# Reshaping a minibinder against a Paenibacillus CBS domain protein

Our target was a CBS domain-containing protein from Paenibacillus, possibly just one domain of it. The site was largely helical, with hydrophobic side chains alongside charged ones.

The target sequence: MQIIEVMTRQVQTCQTSDPVEKAAKIMEQGNVGAVPIVDQAGRLTGIMTDRDIVLRGVAKNKDLRMTTCEELMTGEVKCCEPHTEIHEAANMLAQHQIRRLPVVDNQGRLVGICAIGDLAVRDIYINESGEALNQISKGSGTIQ

The starting binder, 64 residues long: MTERERREAFARVAGEAFRRLDDLLEANPPKDGGPNRPWTPEEQALAKEVIAEVIAAERRYLGQ

Computed backbone of the complex, before any changes:
């Protein structure tokens, strides 16, 4: 079973030039602790965490309305491909001790995100073509 | 069993295994407002066990 079958496809992002305040609002509104940072082509370039904002922004007296995501983000991002097997993705999450794993295509563009809760989906209906259909459990279990 | 039935059986078993890990992770959320705390030794041990169970289920229901 591949990550593309279970991953969250609608992911709120910021661009590298966006103010850090935008990432903080996405975190608050989406109840998430990390926001992927993309370039104008949608390629994953980094991840902004609430820890980055606290330790590199607020603690350093940065104005979050003027500081860009590129300035504070983590540039080394662990990610996987859509065809990654779910046990391989789980191993990456555990090995790197992270809760969310971005999924990028062969051009490096962000196409989804996966958490352990996404892998915990039960009662997946699989049609005759072998495509998985996510059930209702994703809507209640995807909180960081 | 049909291919669809085998995939559904695998998905159910894997989903149940991952739910045990998700429940443990969610019981101990980050304390200092960060999303990424180190996983506890208990969480790491369960992850290893869950991953092994999922690999075994893949072999059982999806073949080689």
């Amino acid at each position: 079973m591949q990550i593309i079958e279970v991953m969250t496809r609608q992911v709120q992002t910021c661009q590298t030039s966006d103010p850090v305040e935008k990432a903080a609002k996405i975190m608050e509104q989406g109840n998430v602790g990390a926001v992927p940072i993309v370039d104008q082509a949608g390629r994953l370039t980094g991840i902004m965490t609430d820890r980055d904002i606290v330790l590199r922004g607020v603690a350093k007296n940065k104005d979050l309305r003027m500081t860009t995501c590129e300035e504070l983000m983590t540039g080394e991002v662990k990610c996987c491909e859509p065809h990654t097997e779910i046990h391989e993705a789980a191993n990456m999450l555990a090995q790197h001790q992270i809760r969310r794993l971005p999924v990028v295509d062969n051009q490096g563009r962000l196409v989804g995100i996966c958490a352990i809760g996404d892998l915990a989906v039960r009662d997946i209906y699989i049609n005759e073509s072998g495509e998985a259909l996510n059930q209702i459990s994703k809507g209640s279990g995807t909180i960081q | 069993m049909t291919e669809r039935e085998r995939r559904e059986a695998f998905a159910r078993v894997a989903g149940e295994a991952f739910r045990r890990l998700d429940d443990l992770l969610e019981a101990n959320p980050p304390k200092d407002g960060g999303p990424n705390r180190p996983w506890t030794p208990e969480e790491q041990a369960l992850a290893k066990e869950v991953i092994a169970e999922v690999i075994a289920a893949e072999r059982r229901y999806l073949g080689q």

Every structure and outcome here was a computed prediction, not a laboratory measurement.

The binder began as two helices joined by a loop. Its Phe18 rested on target Ile86, Ala90, Leu119 and Ala120, its loop placed Trp39 against target Leu93, Ala94 and Gln97, and its second helix covered target His87. In each round, a script made several substitutions in the parent, the best design so far.

## Phe18Leu, Leu25Met, Asp32Leu and Glu58Ile

The predicted verdict on these four substitutions was strongly detrimental. No reliable binding arrangement emerged, so the parent stayed. Leucine may have underfilled the hydrophobic patch beneath binder Phe18, though that change was not isolated.

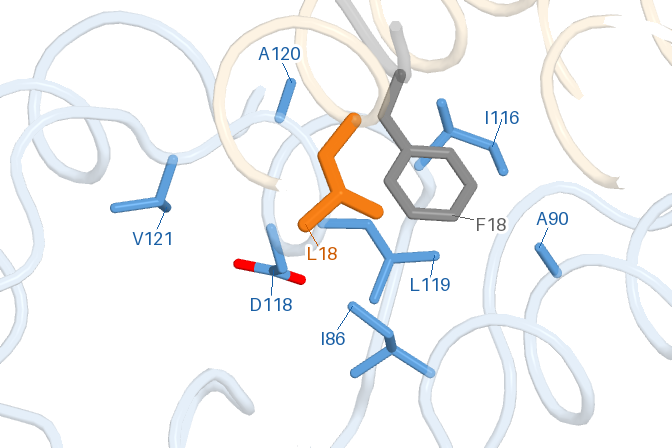
Phe18Leu overlaid on the parent near target Ile86 and Leu119, with the old side chain gray, the new orange and target residues blue. Only one of the repeated predictions is pictured each time, with dashes for its possible hydrogen bonds; the description keeps to bonds found in a majority of the models.

## Asp22Pro, Trp39Phe and Val54Thr

This trio likely disfavored complex formation severely, and the binder could not be placed with confidence. Proline may have disrupted the first helix beside target Ile116, while the other substitutions offered less hydrophobic surface.

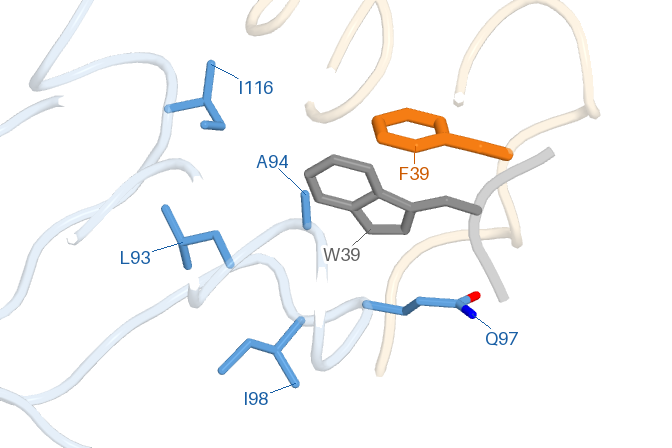
Trp39Phe overlaid on the parent near target Leu93 and Gln97.

## Asp22Glu, Gly34Leu, Ile51Ala and Ile55Glu

I'd call this set a predicted winner for binding, and it became the parent. Binder Glu22, one carbon longer than aspartate, formed a salt bridge with target Arg99. Binder Ala51 still met target Ala90 and Asn91, Glu55 still met target His87, and Leu34 had no consistent partner.

The binder also shifted, bringing its Phe10 and Ala11 onto target Tyr125 and separating its Arg19 from the like-charged target Arg122, although a backbone hydrogen bond to Arg99 was lost. No single substitution could take the credit.

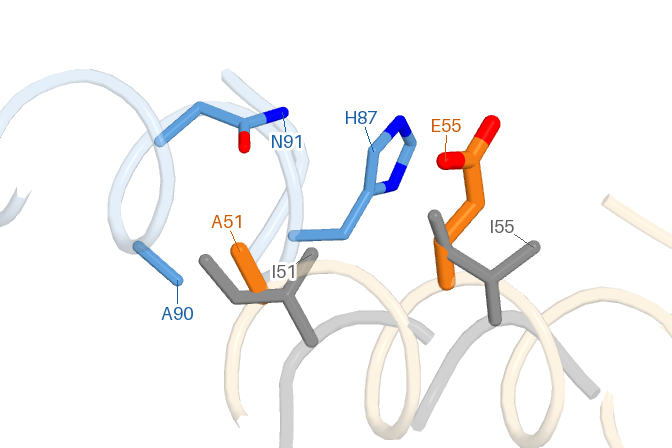
Ile51Ala and Ile55Glu beside target His87, Ala90 and Asn91.

## Arg4Ser, Glu8Ile, Asn36Tyr and Glu55Gln

With these substitutions, the modelled complex seemed more loosely bound. Binder Tyr36 settled against target Arg51, positions 8 and 55 kept their partners, and position 4 lost only a glancing touch. The contacts did not explain the decline.

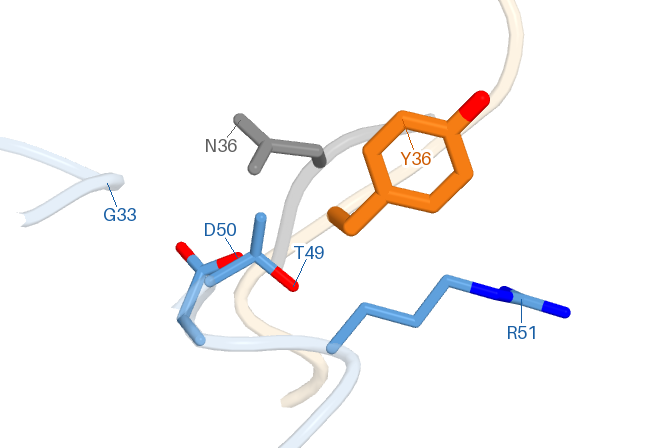
Asn36Tyr beside target Asp50 and Arg51.

## Gly15Phe, Leu25Tyr and Asn36Arg

This variant was predicted to bind far worse. Binder Phe15 gained packing, and Tyr25 hydrogen-bonded to the backbone of target Leu93 and Ile98. But binder Trp39 lost those same residues and target Ile116, suggesting that tyrosine had crowded it out. Binder Arg36 also brought positive charge near target Arg99.

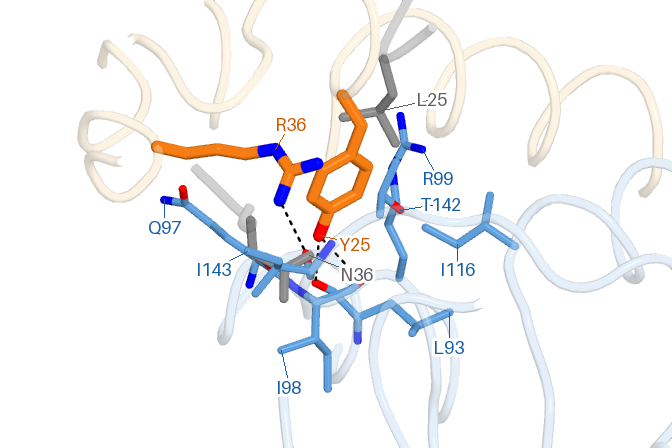
Leu25Tyr and Asn36Arg with target Leu93, Ile98 and Arg99.

## Arg4Met, Pro38Lys and Val54Phe

Here the computed verdict was detrimental. Binder position 54 kept target Ile86 but traded His87 for Tyr125, and the salt bridge from binder Arg7 to target Glu5 disappeared. The aromatic ring may have been too bulky for that seat.

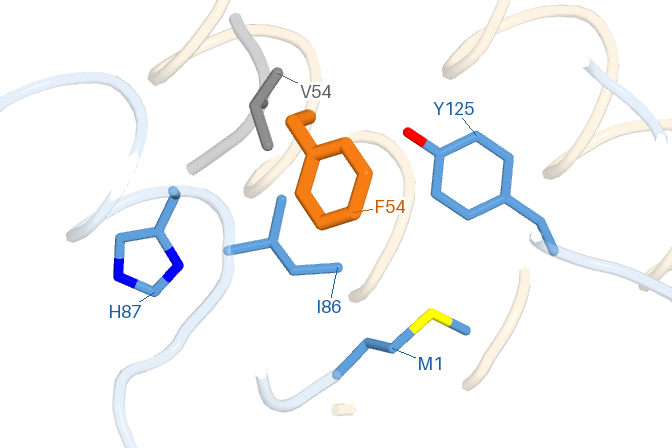
Val54Phe among target Ile86, His87 and Tyr125.

## Glu22Tyr, Asn36Asp and Glu55Lys

These changes likely left complex formation about unaffected, and the parent was retained. Binder Tyr22 gave up the bridge to target Arg99 and lay against Ile116 and Gly117, so packing perhaps compensated. Binder position 55 still touched target His87 despite its reversed charge.

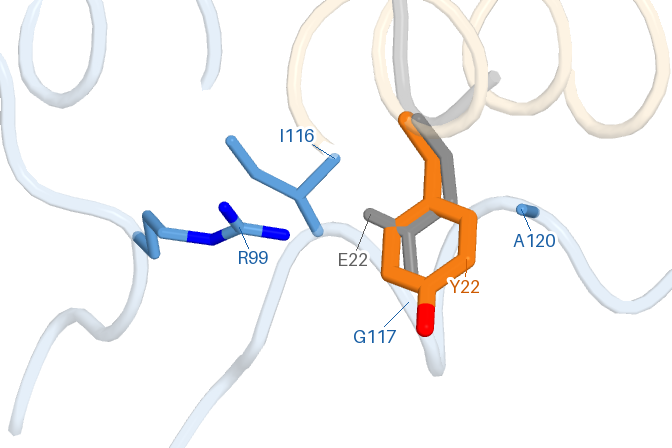
Glu22Tyr beside target Arg99, Ile116 and Gly117.

## Pro38Gln, Trp39Ser and Glu55Ser

I'd call this combination a heavy loser for predicted binding, with no dependable complex to inspect. Binder Trp39 had spanned target Leu93, Gln97, Ile98 and Ile116, a surface that small, polar serine probably could not cover.

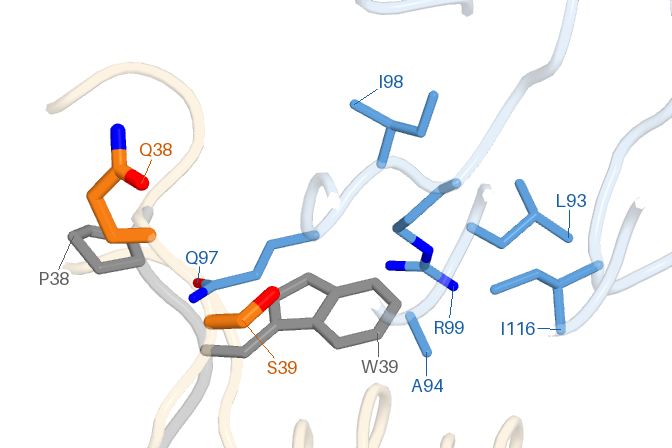
Trp39Ser and Pro38Gln overlaid on the parent near target Gln97 and Ile98.

## Pro35Gly, Asn36Asp and Val54Ile

With these three, the modelled complex seemed more tightly bound, and the variant became the parent. Where binder Pro35 had leaned on target Asp50, glycine made a backbone hydrogen bond, and binder Asp32 gained a salt bridge to target Arg51. A more flexible loop may have allowed both, while Asp36 itself made no lasting contact.

Binder Ile54 kept target Ile86 and His87, plausibly filling that space better than valine without the bulk of phenylalanine.

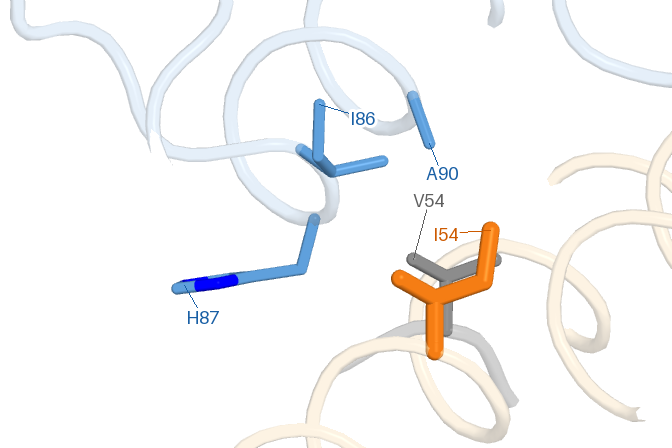
Val54Ile beside target Ile86, His87 and Ala90.

## Phe10Tyr, Glu22Ala and Ala47Leu

This variant was expected to bind far worse, and its placement was uncertain. Binder Ala22 could not bridge to target Arg99, Tyr10 added a hydroxyl where phenylalanine had met target Met1, Ile86 and Tyr125, and Leu47 may have crowded target Ala94.

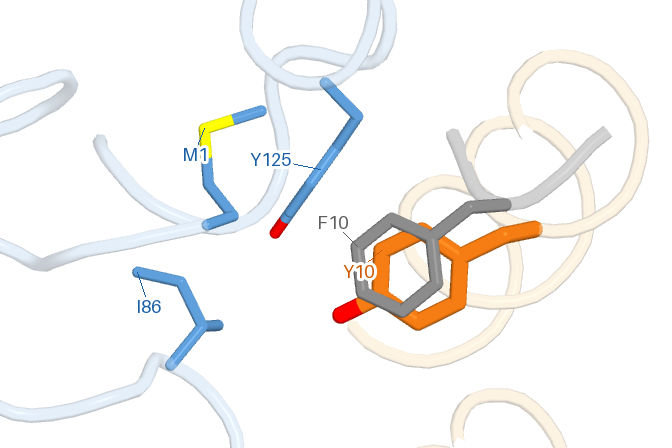
Phe10Tyr with target Met1, Ile86 and Tyr125.

## Leu25Ala, Glu26Ile, Pro38Val and Ala51Glu

The prediction judged this set highly detrimental and gave no trustworthy arrangement. Binder Leu25 and Glu26 had both engaged target Arg99. Replacing them while pushing a charge toward target Ala90 from binder position 51 may have been too costly.

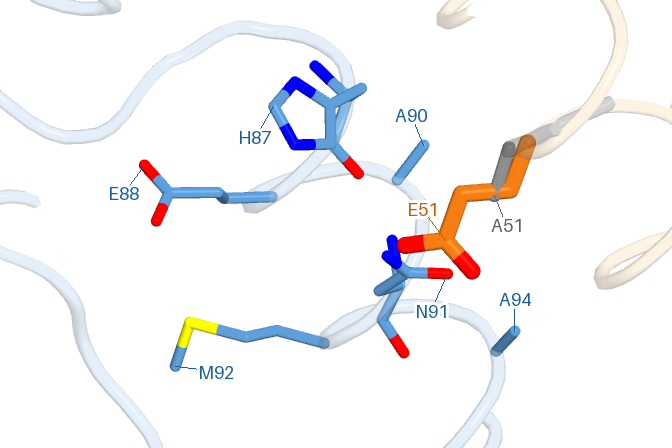
Ala51Glu overlaid on the parent near target Ala90 and Asn91.

## Arg12His, Phe18Leu and Glu22Phe

Together these likely disfavored complex formation greatly, leaving the binder's position unresolved. Any relief from removing binder Arg12 near target Arg122 was apparently outweighed, perhaps by losing the ring at binder position 18.

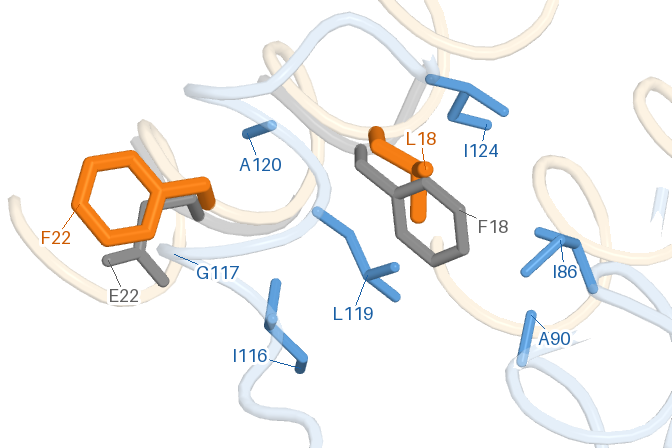
Phe18Leu and Glu22Phe with target Ile86, Ile116 and Leu119.

## Arg4Glu, Glu22Arg and Pro38Thr

I'd call this trio a loser for predicted binding. Binder Arg22 touched target Ala120 instead of bridging to Arg99, and binder Leu25 and Glu26 lost that arginine too. Charge repulsion was a plausible cause.

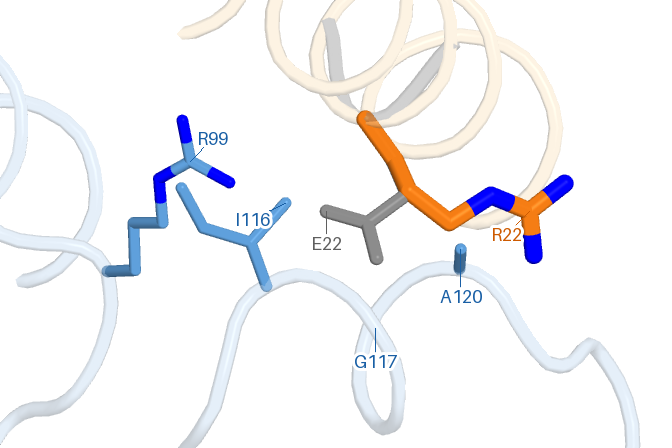
Glu22Arg with target Arg99 and Ala120.

## Glu8Asp, Ala11Val and Leu34Trp

With these changes, the computed complex seemed much looser. Binder positions 7, 10, 11 and 14 all lost target Tyr125, suggesting that valine was too large for this close approach. Binder Asp8 also let go of target Ile126, and Trp34 kept target Val54 but lost Arg51.

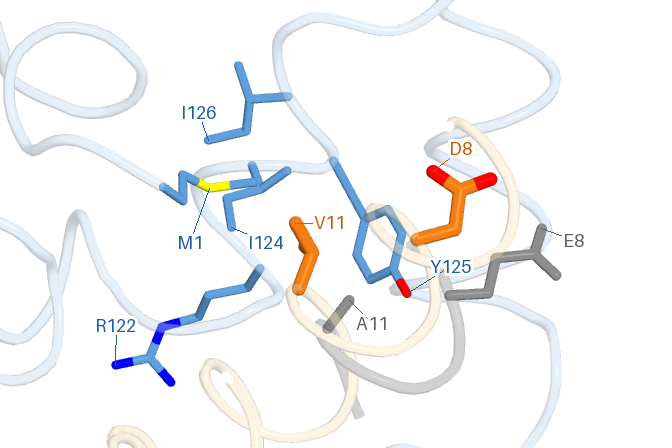
Ala11Val and Glu8Asp near target Ile124, Tyr125 and Ile126.

## Phe18Leu, Leu25Phe and Leu34Ile

This variant bound far worse in the prediction, with no convincing docked structure. All three positions stayed hydrophobic, so shape probably mattered. Suspicion fell again on Phe18Leu, though it never appeared alone.

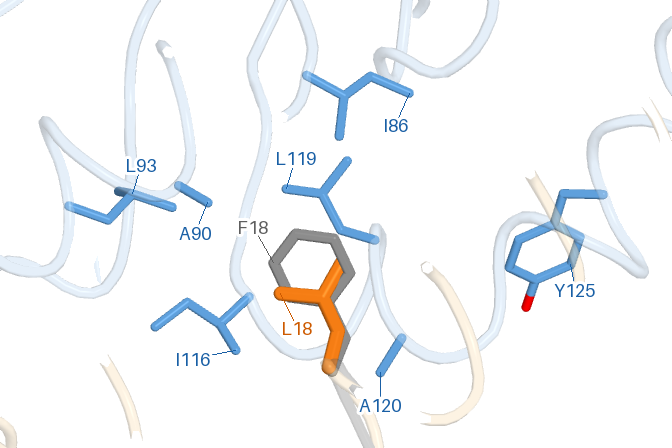
Phe18Leu with target Ile86, Ala90 and Leu119.

## Glu22Val, Asp32Glu, Asp36Trp and Ala51Tyr

The computed verdict was severely detrimental, and no contacts could be trusted. Binder Val22 had no charge to offer target Arg99, and Tyr51 may not have fitted where alanine had met target Ala90 and Asn91.

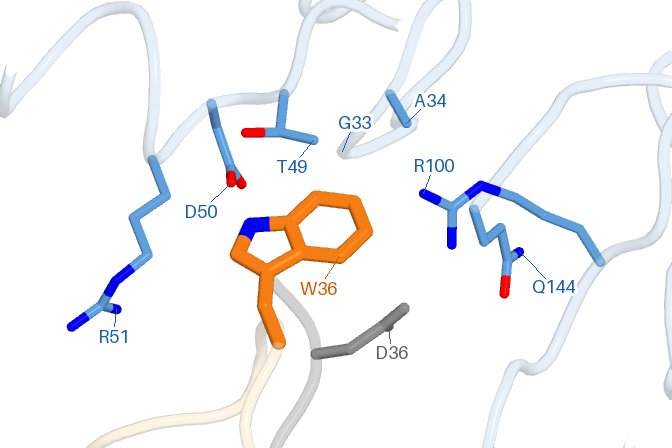
Asp36Trp overlaid on the parent near target Asp50 and Arg51.

## Phe18Lys, Glu58Arg and Leu62Gln

This set likely hindered complex formation badly, and no clear binding mode appeared. Binder Lys18 would have put a charge into a hydrophobic patch. Arginine at binder position 58 probably could not reproduce glutamate's hydrogen bonds to the backbone of target Ile86 and His87.

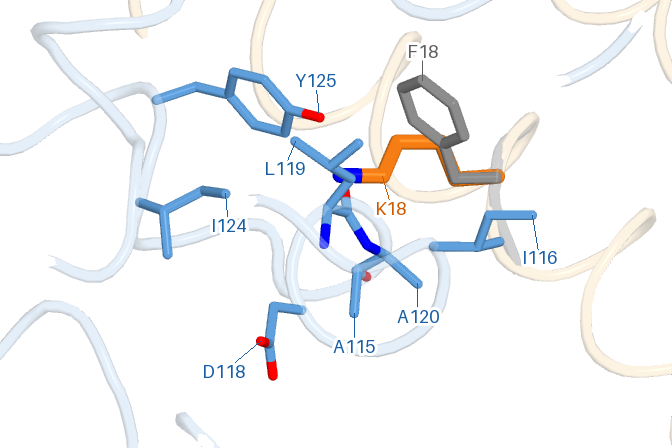
Phe18Lys overlaid on the parent near target Leu119 and Ala120.

## Arg7Ile, Glu22Trp and Glu58Val

I'd count this variant a loser for expected binding. The binder lost salt bridges from position 7 to target Glu5 and from position 22 to target Arg99, while its Val58 touched target His87 without hydrogen bonding. Hydrophobic contact apparently did not repay these combined polar losses.

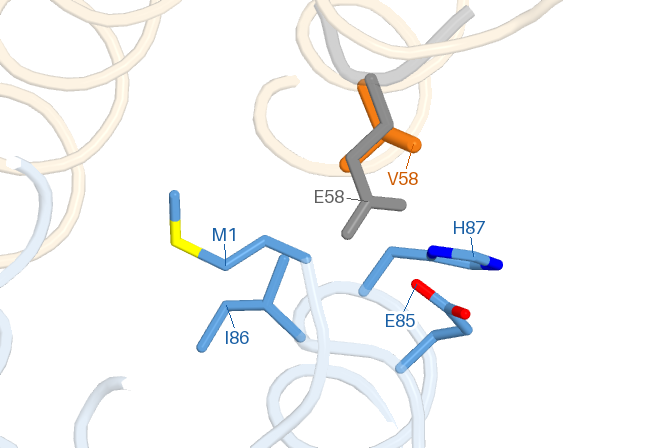
Glu58Val beside target Glu85, Ile86 and His87.

## Gly35Tyr, Trp39Tyr and Glu55Thr

With this trio, the predicted complex seemed less tightly bound. Binder Tyr35 preserved the backbone bond to target Asp50, and Thr55 stayed on target His87. Binder Tyr39 held target Gln97 and Ile98 but lost Leu93, Ala94 and Ile116, suggesting that one ring covered too little.

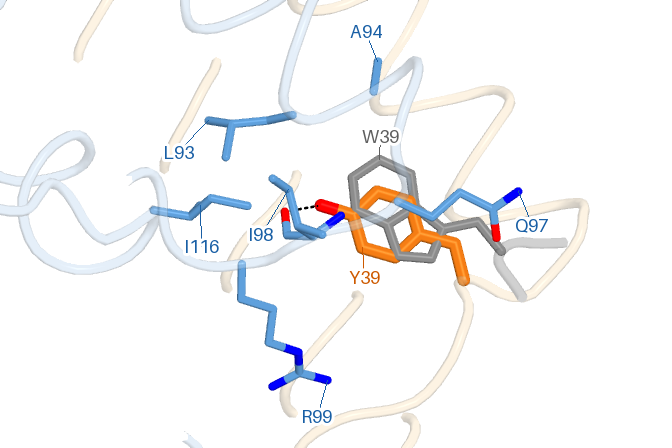
Trp39Tyr among target Leu93, Gln97, Ile98 and Ile116.

## The final design and what the target wants

The best design came from the ninth round and was predicted to bind far better than the start. It carried Asp22Glu, Gly34Leu, Pro35Gly, Asn36Asp, Ile51Ala, Val54Ile and Ile55Glu.

Its sequence: MTERERREAFARVAGEAFRRLEDLLEANPPKDGLGDRPWTPEEQALAKEVAAEIEAAERRYLGQ

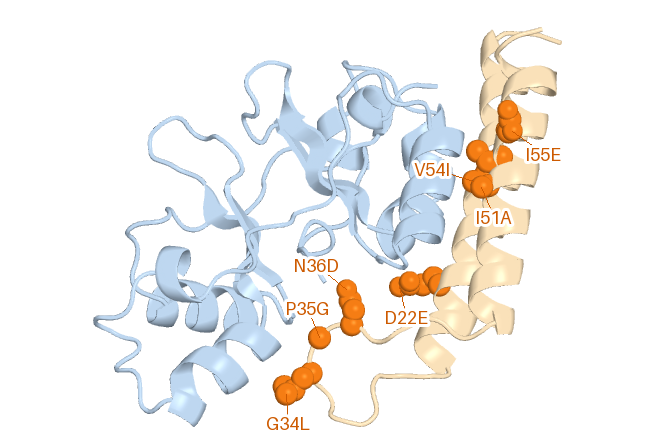
The final complex, with the target pale blue, the binder pale orange and side chains changed from the start as orange spheres.

Because substitutions came in groups, lessons about single positions remained inferences. The predictions favored two large aromatic anchors on the binder: Phe18 against target Ile86, Ala90, Leu119 and Ala120, and Trp39 across target Leu93, Ala94, Gln97, Ile98 and Ile116. Around them, they favored phenylalanine at binder position 10, small alanines at 11, 47 and 51, and a medium, branched side chain at 54.

They also favored acidic binder residues at 22 and 26 facing target Arg99, at 32 facing target Arg51, and at 58 for hydrogen bonds around target His87, along with a flexible Gly35 beside target Asp50. Tyrosine at binder position 22 and lysine at 55 were tolerated in one combination.

The changes to avoid, by these predictions, were shrinking either anchor, crowding the tryptophan or the alanines, burying a charge, putting proline mid-helix, and bringing positive side chains toward target Arg99.